# A minibinder against acyl-coenzyme A thioesterase 13

## The starting design

The target was acyl-coenzyme A thioesterase 13 from Rhabditomorpha, possibly a single domain of it, and the binder had 68 residues. All structures and outcomes here are computational predictions, not measurements.

Target sequence: MRPISASEGRVKVEFEVTPAMTNPWGGLHGGCTATLVDVVTTAACLVTPRGKPGVSVDLHVTYLAAAREGDSLIMDAEVIKAGKTLAFTRADLILKESNRIVATGLHTKAFPPEK

Starting binder: QEAYFVFDPAAFSSDEGIREEAKELARAIVEEFRKINPDDLDESEMERREAEVVRILEDKLRGLSLFQ

The predicted pose of the binder on its target:
């Protein structure tokens, strides 16, 4: 296992699609994809000078291709802009073997002032 | 140049497995955060941060258990 990227604000996670992650038609559950976008983009925020998870403002996922049981996927997440009170992140879910994009995600995080 | 984790999705079928995956990812996150902020935290604060990151990731990863 290699460490998270040396560059700040970028996290990649690899996983294999298991039967438990699939819908009845054998494709990766869209809800599972959305959960992983949330996890990995939050991890990218934690690897920044701010170092906080933030709270979700919006989470948008676009499903572009199917992934099946046994597929190896990479979730590649990046903070594309970190402002004073907001961070804008993206993620691509990619078939490792072909580099085909299965889904894309956008996740906007807020960092409210301390009480 | 690229670094990433390999999740073990079979681990997401139990609370223990979820916590172990969260710990693996949290450790890596904290290691990278320390490189970014070398002067900001002492060892005791880094331990508190790791525990907090574990909790954050564990809570989110529990969402994956719903797809079993």

The binder's N-terminal strand paired with the target strand carrying Lys12 and Glu14. Its short first helix lay against target Thr18 and Met21. Its second and third helices covered the target helix spanning Gly31 to Val47 and the loop beyond.

## The strand and neighbouring helices

Phe5→Tyr altered a binder strand residue that touched target Met1 and made backbone hydrogen bonds with Lys12 and Glu14. Predicted binding was unchanged. The tyrosine lay against target Arg2, Pro3 and Val13 and kept only the Glu14 bond, so gains and losses may have cancelled.

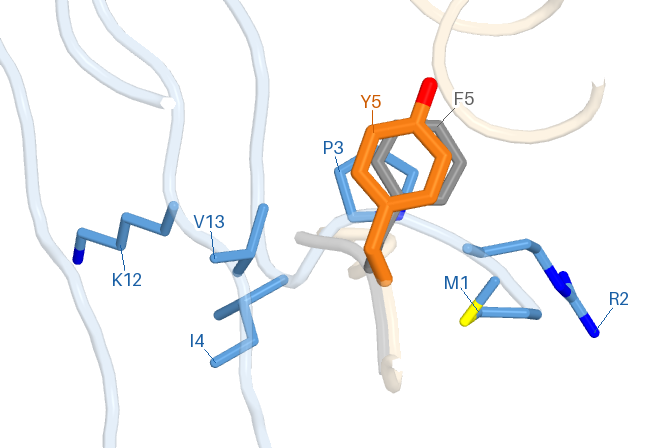
Phe5→Tyr near target Pro3, Lys12 and Val13, with the old side chain gray, the new one orange and target residues blue. Throughout, dashed lines are the polar contacts of just the one model drawn; a bond that most other predictions lack is treated as absent in the text.

Phe5→Tyr was then paired with Leu25→Ile, in the second helix, where the leucine grazed target Val39. This mutant was predicted to bind more weakly. Tyr5 packed only against target Val13, and Ile25 just reached Ile4. Since the tyrosine alone was neutral, the β-branched isoleucine, or the combination, was probably responsible.

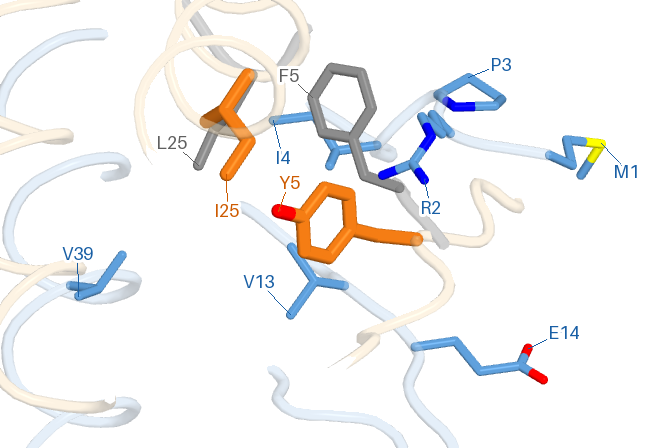
Phe5→Tyr and Leu25→Ile near target Ile4, Val13 and Val39.

Ala3→Val enlarged a strand residue resting on target Ile4. Predicted binding was greatly improved, and the mutant became the running best. The valine packed against target Val11 and formed a backbone hydrogen bond with Lys12. Valine favors β structure, so it probably firmed up the pairing while burying more nonpolar surface.

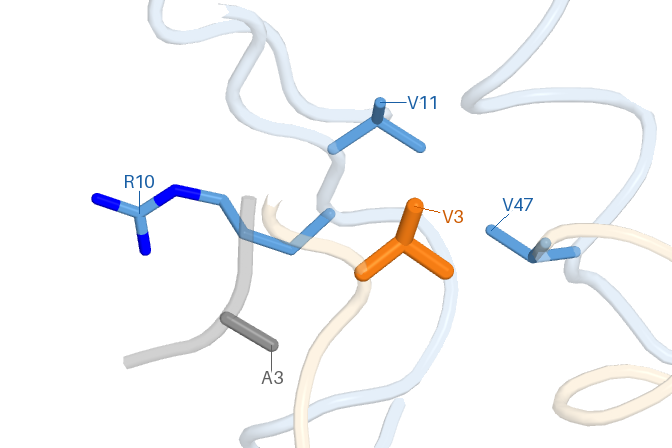
Ala3→Val near target Arg10, Val11 and Val47, with the old binder laid onto the new pose.

In the second helix, Ile29→Asp replaced a side chain nestled against target Ala43, Leu46 and Val47. Predicted binding fell sharply. The aspartate lost Leu46 and put a charge against the other two, where it likely shed water without finding a partner.

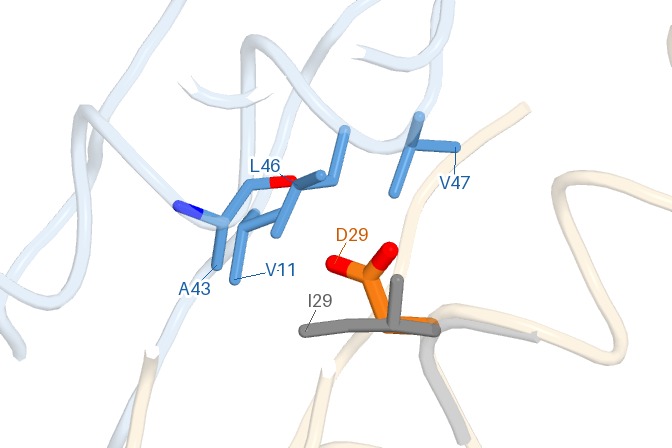
Ile29→Asp near target Ala43, Leu46 and Val47.

Pro9→Met and Leu25→Phe came together; the proline now touched target Thr18, while the leucine still barely met Val39. Predicted binding improved, and both mutations entered the running best. Met9 packed against target Phe15 and Met21, and Phe25 against Val11, Val13 and Ala43. Both plausibly filled nonpolar space, though their shares could not be separated.

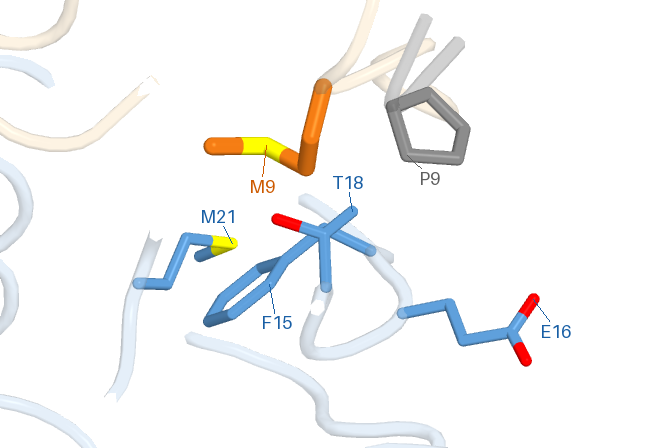
Pro9→Met near target Phe15, Thr18 and Met21.

## The strand and the rim of the site

The next mutant combined Glu2→Ile and Val6→Arg. The glutamate touched target Arg10 and formed a salt bridge with Lys12, and the valine lay against Glu14. Predicted binding held steady. Ile2 retained only the Arg10 contact, while Arg6 paired with target Glu14, exchanging one salt bridge for another.

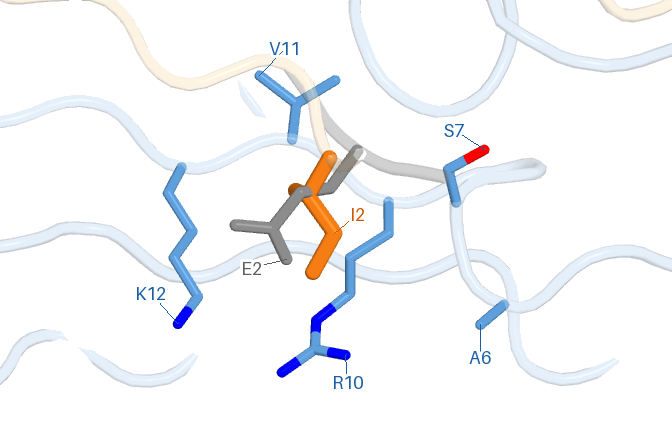
Glu2→Ile near target Arg10 and Lys12.

Gly63→Ala added a methyl group where the third helix skimmed target Thr35. It made no difference to predicted binding. The alanine hardly reached Thr35 either.

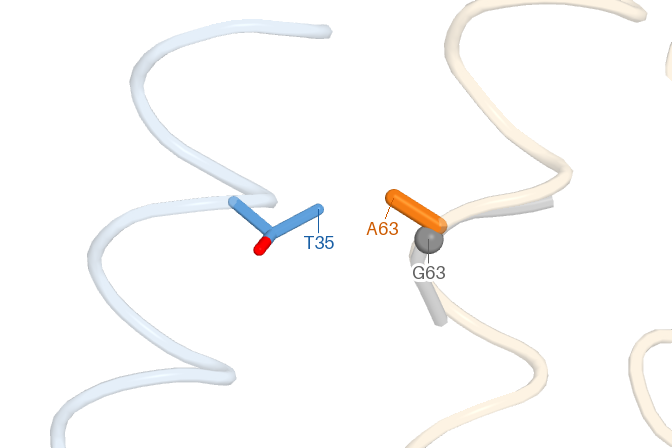
Gly63→Ala beside target Thr35.

At the binder's C-terminus, Gln68→Glu charged a residue in light contact with target Thr18, Ala20 and Met21. Predicted binding was reduced. The glutamate settled against Ala20, and binder Phe7 lost contact with target Leu36. An unpaired charge may have been unwelcome there, but the contacts gave no clear explanation.

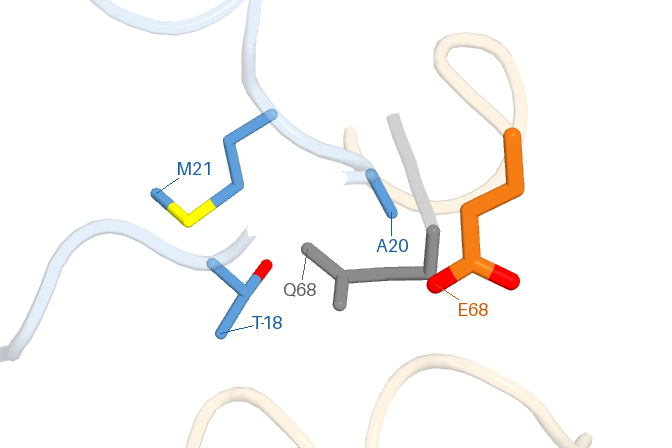
Gln68→Glu near target Thr18, Ala20 and Met21.

Val6→Pro and Met9→Gln changed the residues packed against target Glu14 and against Phe15 and Met21, respectively. The mutant was predicted to bind far more weakly. The pose shifted, both positions lost those contacts, and binder Val3 lost its packing on target Val11 and its bond to Arg10. Proline lacks a backbone NH and fits strands poorly, so it may have disturbed the pairing.

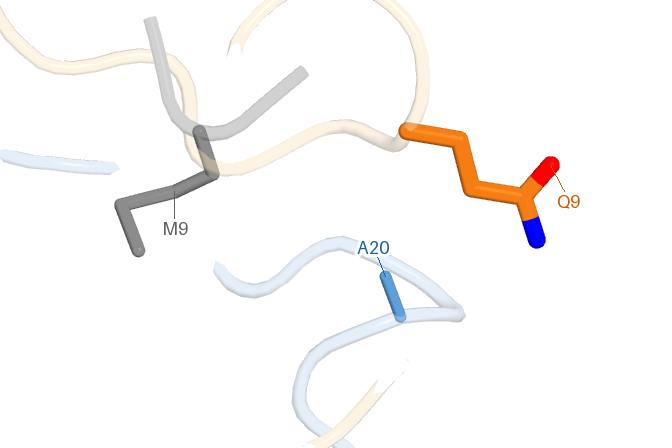
Met9→Gln near target Ala20, with the old binder laid onto the new pose.

Val6→Arg was tried alone, again replacing the valine beside target Glu14. Predicted binding was unchanged. The salt bridge with Glu14 formed but apparently added little, as is common for exposed ion pairs. Glu2→Ile had therefore probably been neutral too.

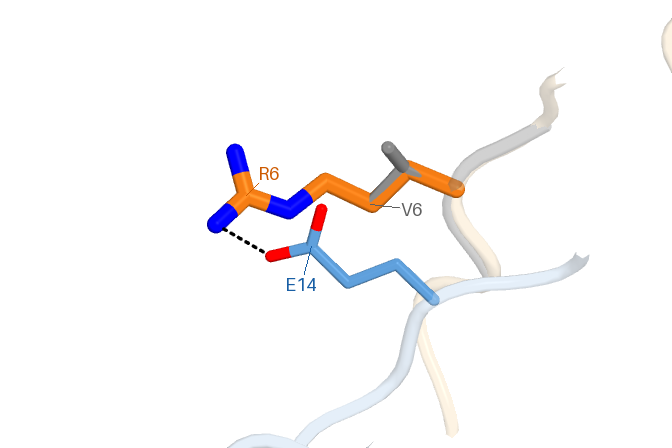
Val6→Arg beside target Glu14.

Met9→Gln, on its own, removed the methionine lying against target Phe15 and Met21. Weaker binding was predicted. The glutamine touched target Glu16 instead, suggesting that a polar amide suited this nonpolar patch less well. The loss was smaller than with Val6→Pro included, which implicated the proline in that larger drop.

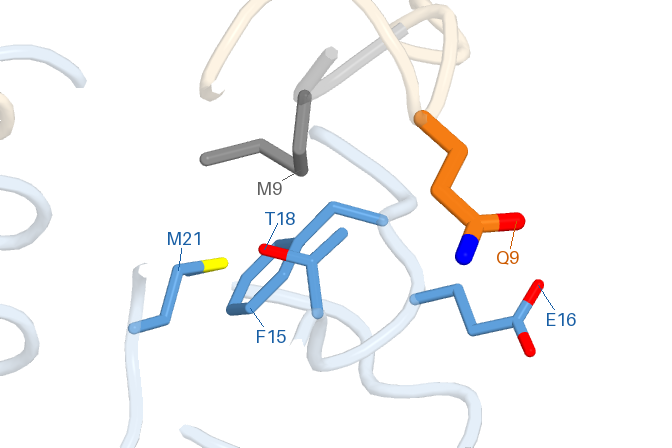
Met9→Gln near target Phe15, Glu16 and Met21.

Asn37→Phe placed a ring in a binder loop that only brushed target Pro49. Predicted binding stayed level. The ring packed against Pro49 and the target's Met1, Arg2 and Pro3, but contacts with a potentially mobile terminus may be worth little.

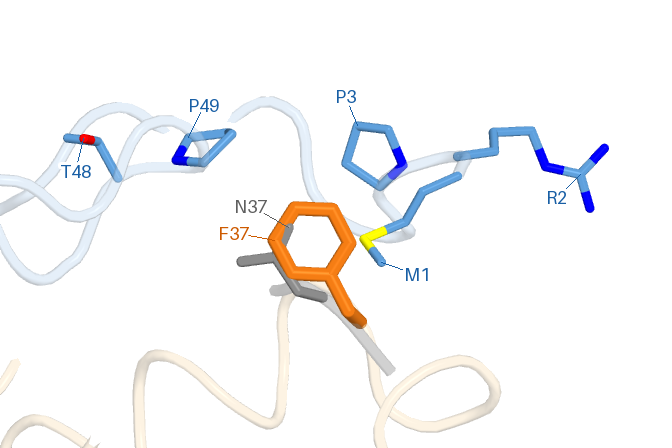
Asn37→Phe near target Met1, Arg2, Pro3 and Pro49.

Val3→Asp replaced the strand residue that packed on target Val11 and made backbone bonds with Arg10 and Lys12. Predicted binding declined. The aspartate associated with target Pro3 and Ser5 instead, and binder Phe5 lost its bond to Lys12. Charged and a poor strand former, aspartate probably unzipped this end of the pairing.

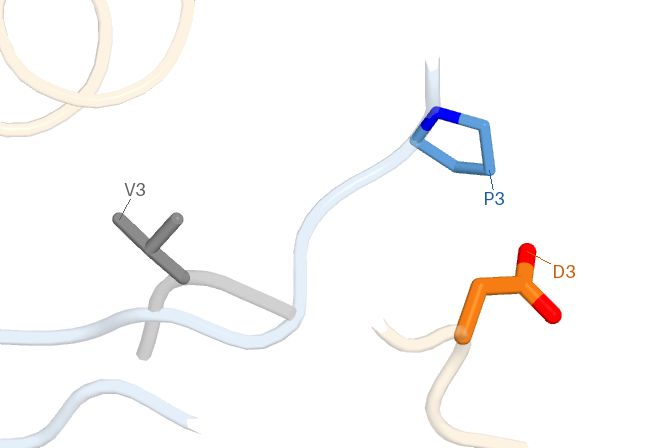
Val3→Asp near target Pro3, with the old binder laid onto the new pose.

## The helical face

Ile56→Glu and Phe67→Tyr both lay in the third helix. The isoleucine touched target Pro53; the phenylalanine packed against His29, Gly31 and Cys32, with a backbone bond to Met21. The pair left predicted binding unchanged. All these contacts survived and Tyr67 added packing on target Met21, suggesting that both sites tolerated more polarity.

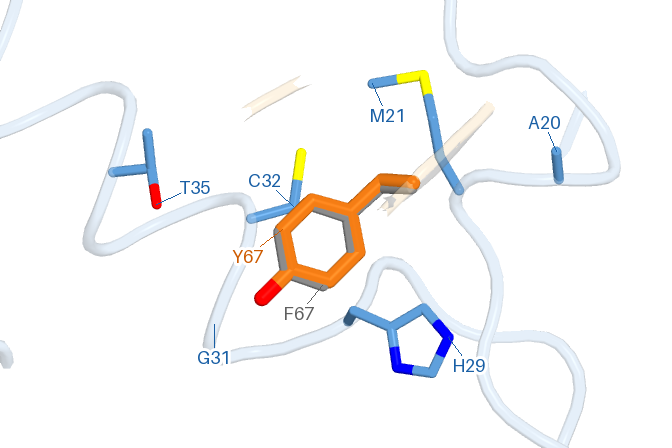
Phe67→Tyr near target Met21, His29, Gly31 and Cys32.

Leu57→Ile came with Lys60→Asn. The leucine grazed target Leu46, while the lysine lay along Asp38, Val39 and Thr42 and formed a salt bridge with Asp38, despite target Lys109 nearby. Predicted binding was reduced. Ile57 remained marginal and Asn60 kept only Val39, making the loss of lysine's reach and charge the likelier cause.

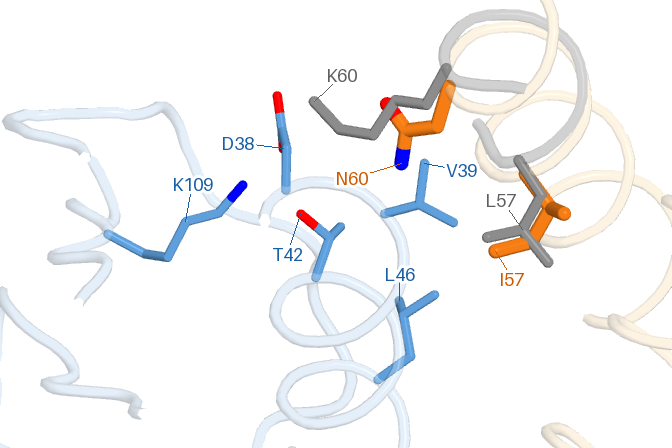
Lys60→Asn and Leu57→Ile near target Asp38, Val39, Thr42, Leu46 and Lys109.

Leu61→Ile reshaped a side chain packed against target Val39. Binding was predicted to be about the same. The isoleucine drew back from Val39 while binder Leu57 closed on target Leu46, perhaps compensating.

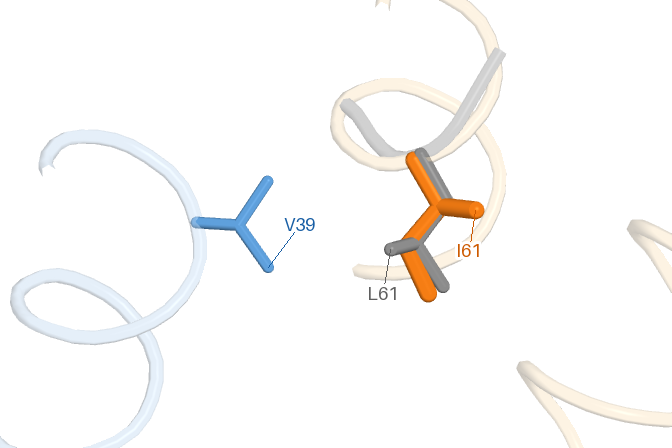
Leu61→Ile beside target Val39.

Glu2→Leu and Lys60→Ser replaced the salt bridge partners of target Lys12 and Asp38, respectively. The mutant was predicted to bind more weakly. Leu2 still packed on target Arg10 and Lys12, but Ser60 scarcely reached Val39. Position 2 had already tolerated isoleucine, so suspicion again fell on losing Lys60, although it was never mutated alone.

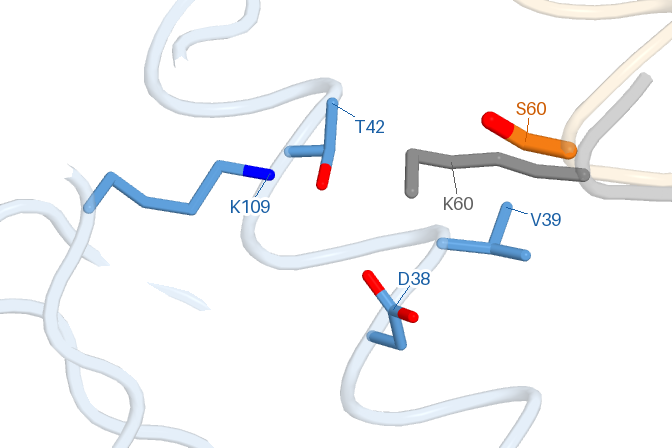
Lys60→Ser near target Asp38, Val39, Thr42 and Lys109.

Glu32→Lys reversed the charge of a second-helix residue lying against target Val47. Predicted binding did not move. The lysine kept that contact and hydrogen-bonded to the backbone of target Ser7, while binder Val3 lost its bond to Arg10. Side-chain length may have mattered more than charge here.

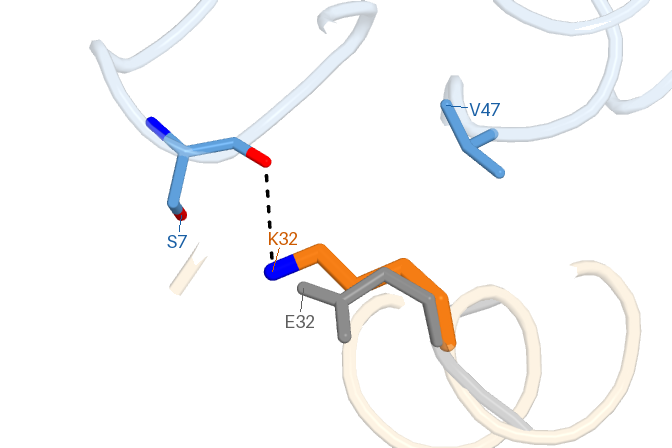
Glu32→Lys near target Ser7 and Val47.

Leu57→Trp enlarged the third-helix residue that just reached target Leu46. Predicted binding was greatly reduced. The tryptophan touched target Val39, Thr42, Ala43 and Leu46, so lack of contact was not the explanation. The indole may have crowded the space between the helices.

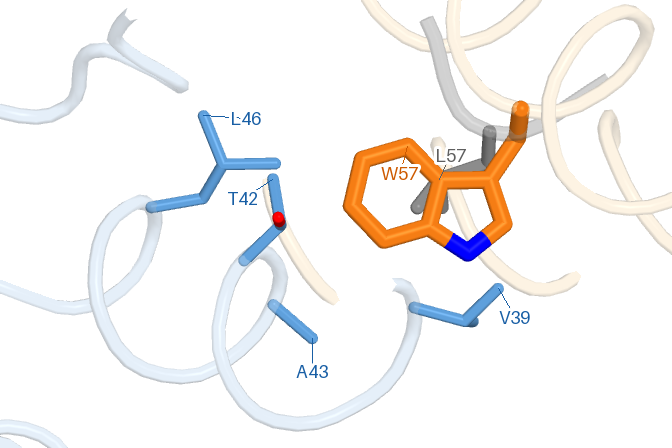
Leu57→Trp near target Val39, Thr42, Ala43 and Leu46.

## The resulting design

The best design carried Ala3→Val, Pro9→Met and Leu25→Phe. It was predicted to bind far more tightly than the starting design, with a confidently modelled interface.

Final binder: QEVYFVFDMAAFSSDEGIREEAKEFARAIVEEFRKINPDDLDESEMERREAEVVRILEDKLRGLSLFQ

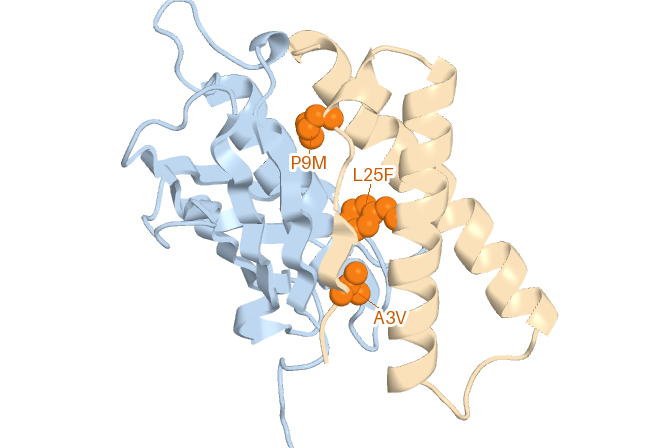
The whole final complex, with the target pale blue, the binder pale orange and side chains that differ from the start as orange spheres.

## What this target wants

The predictions favored a binder strand paired with target Arg10 to Glu14 through the backbones of binder residues 3, 5 and 7. Position 3 did best with valine, a nonpolar strand former, against target Val11. Aspartate there was unfavorable, as, probably, was proline at position 6.

They also favored fitted nonpolar side chains: binder Met9 against target Phe15 and Met21, Phe25 against Val11, Val13 and Ala43, and Ile29 against Ala43, Leu46 and Val47. Met9 and Phe25 arrived together, so the benefit of Phe25 alone remained uncertain. The charge that appeared most worth keeping was binder Lys60, which reached target Asp38.

The predictions argued against glutamine at binder position 9, aspartate at 29, tryptophan at 57, short polar residues at 60 and glutamate at 68. The mutations tried at positions 32, 37, 56, 61, 63 and 67 left predicted binding unchanged, and neither an added salt bridge to target Glu14 nor extra packing on the target's N-terminus brought a predicted gain.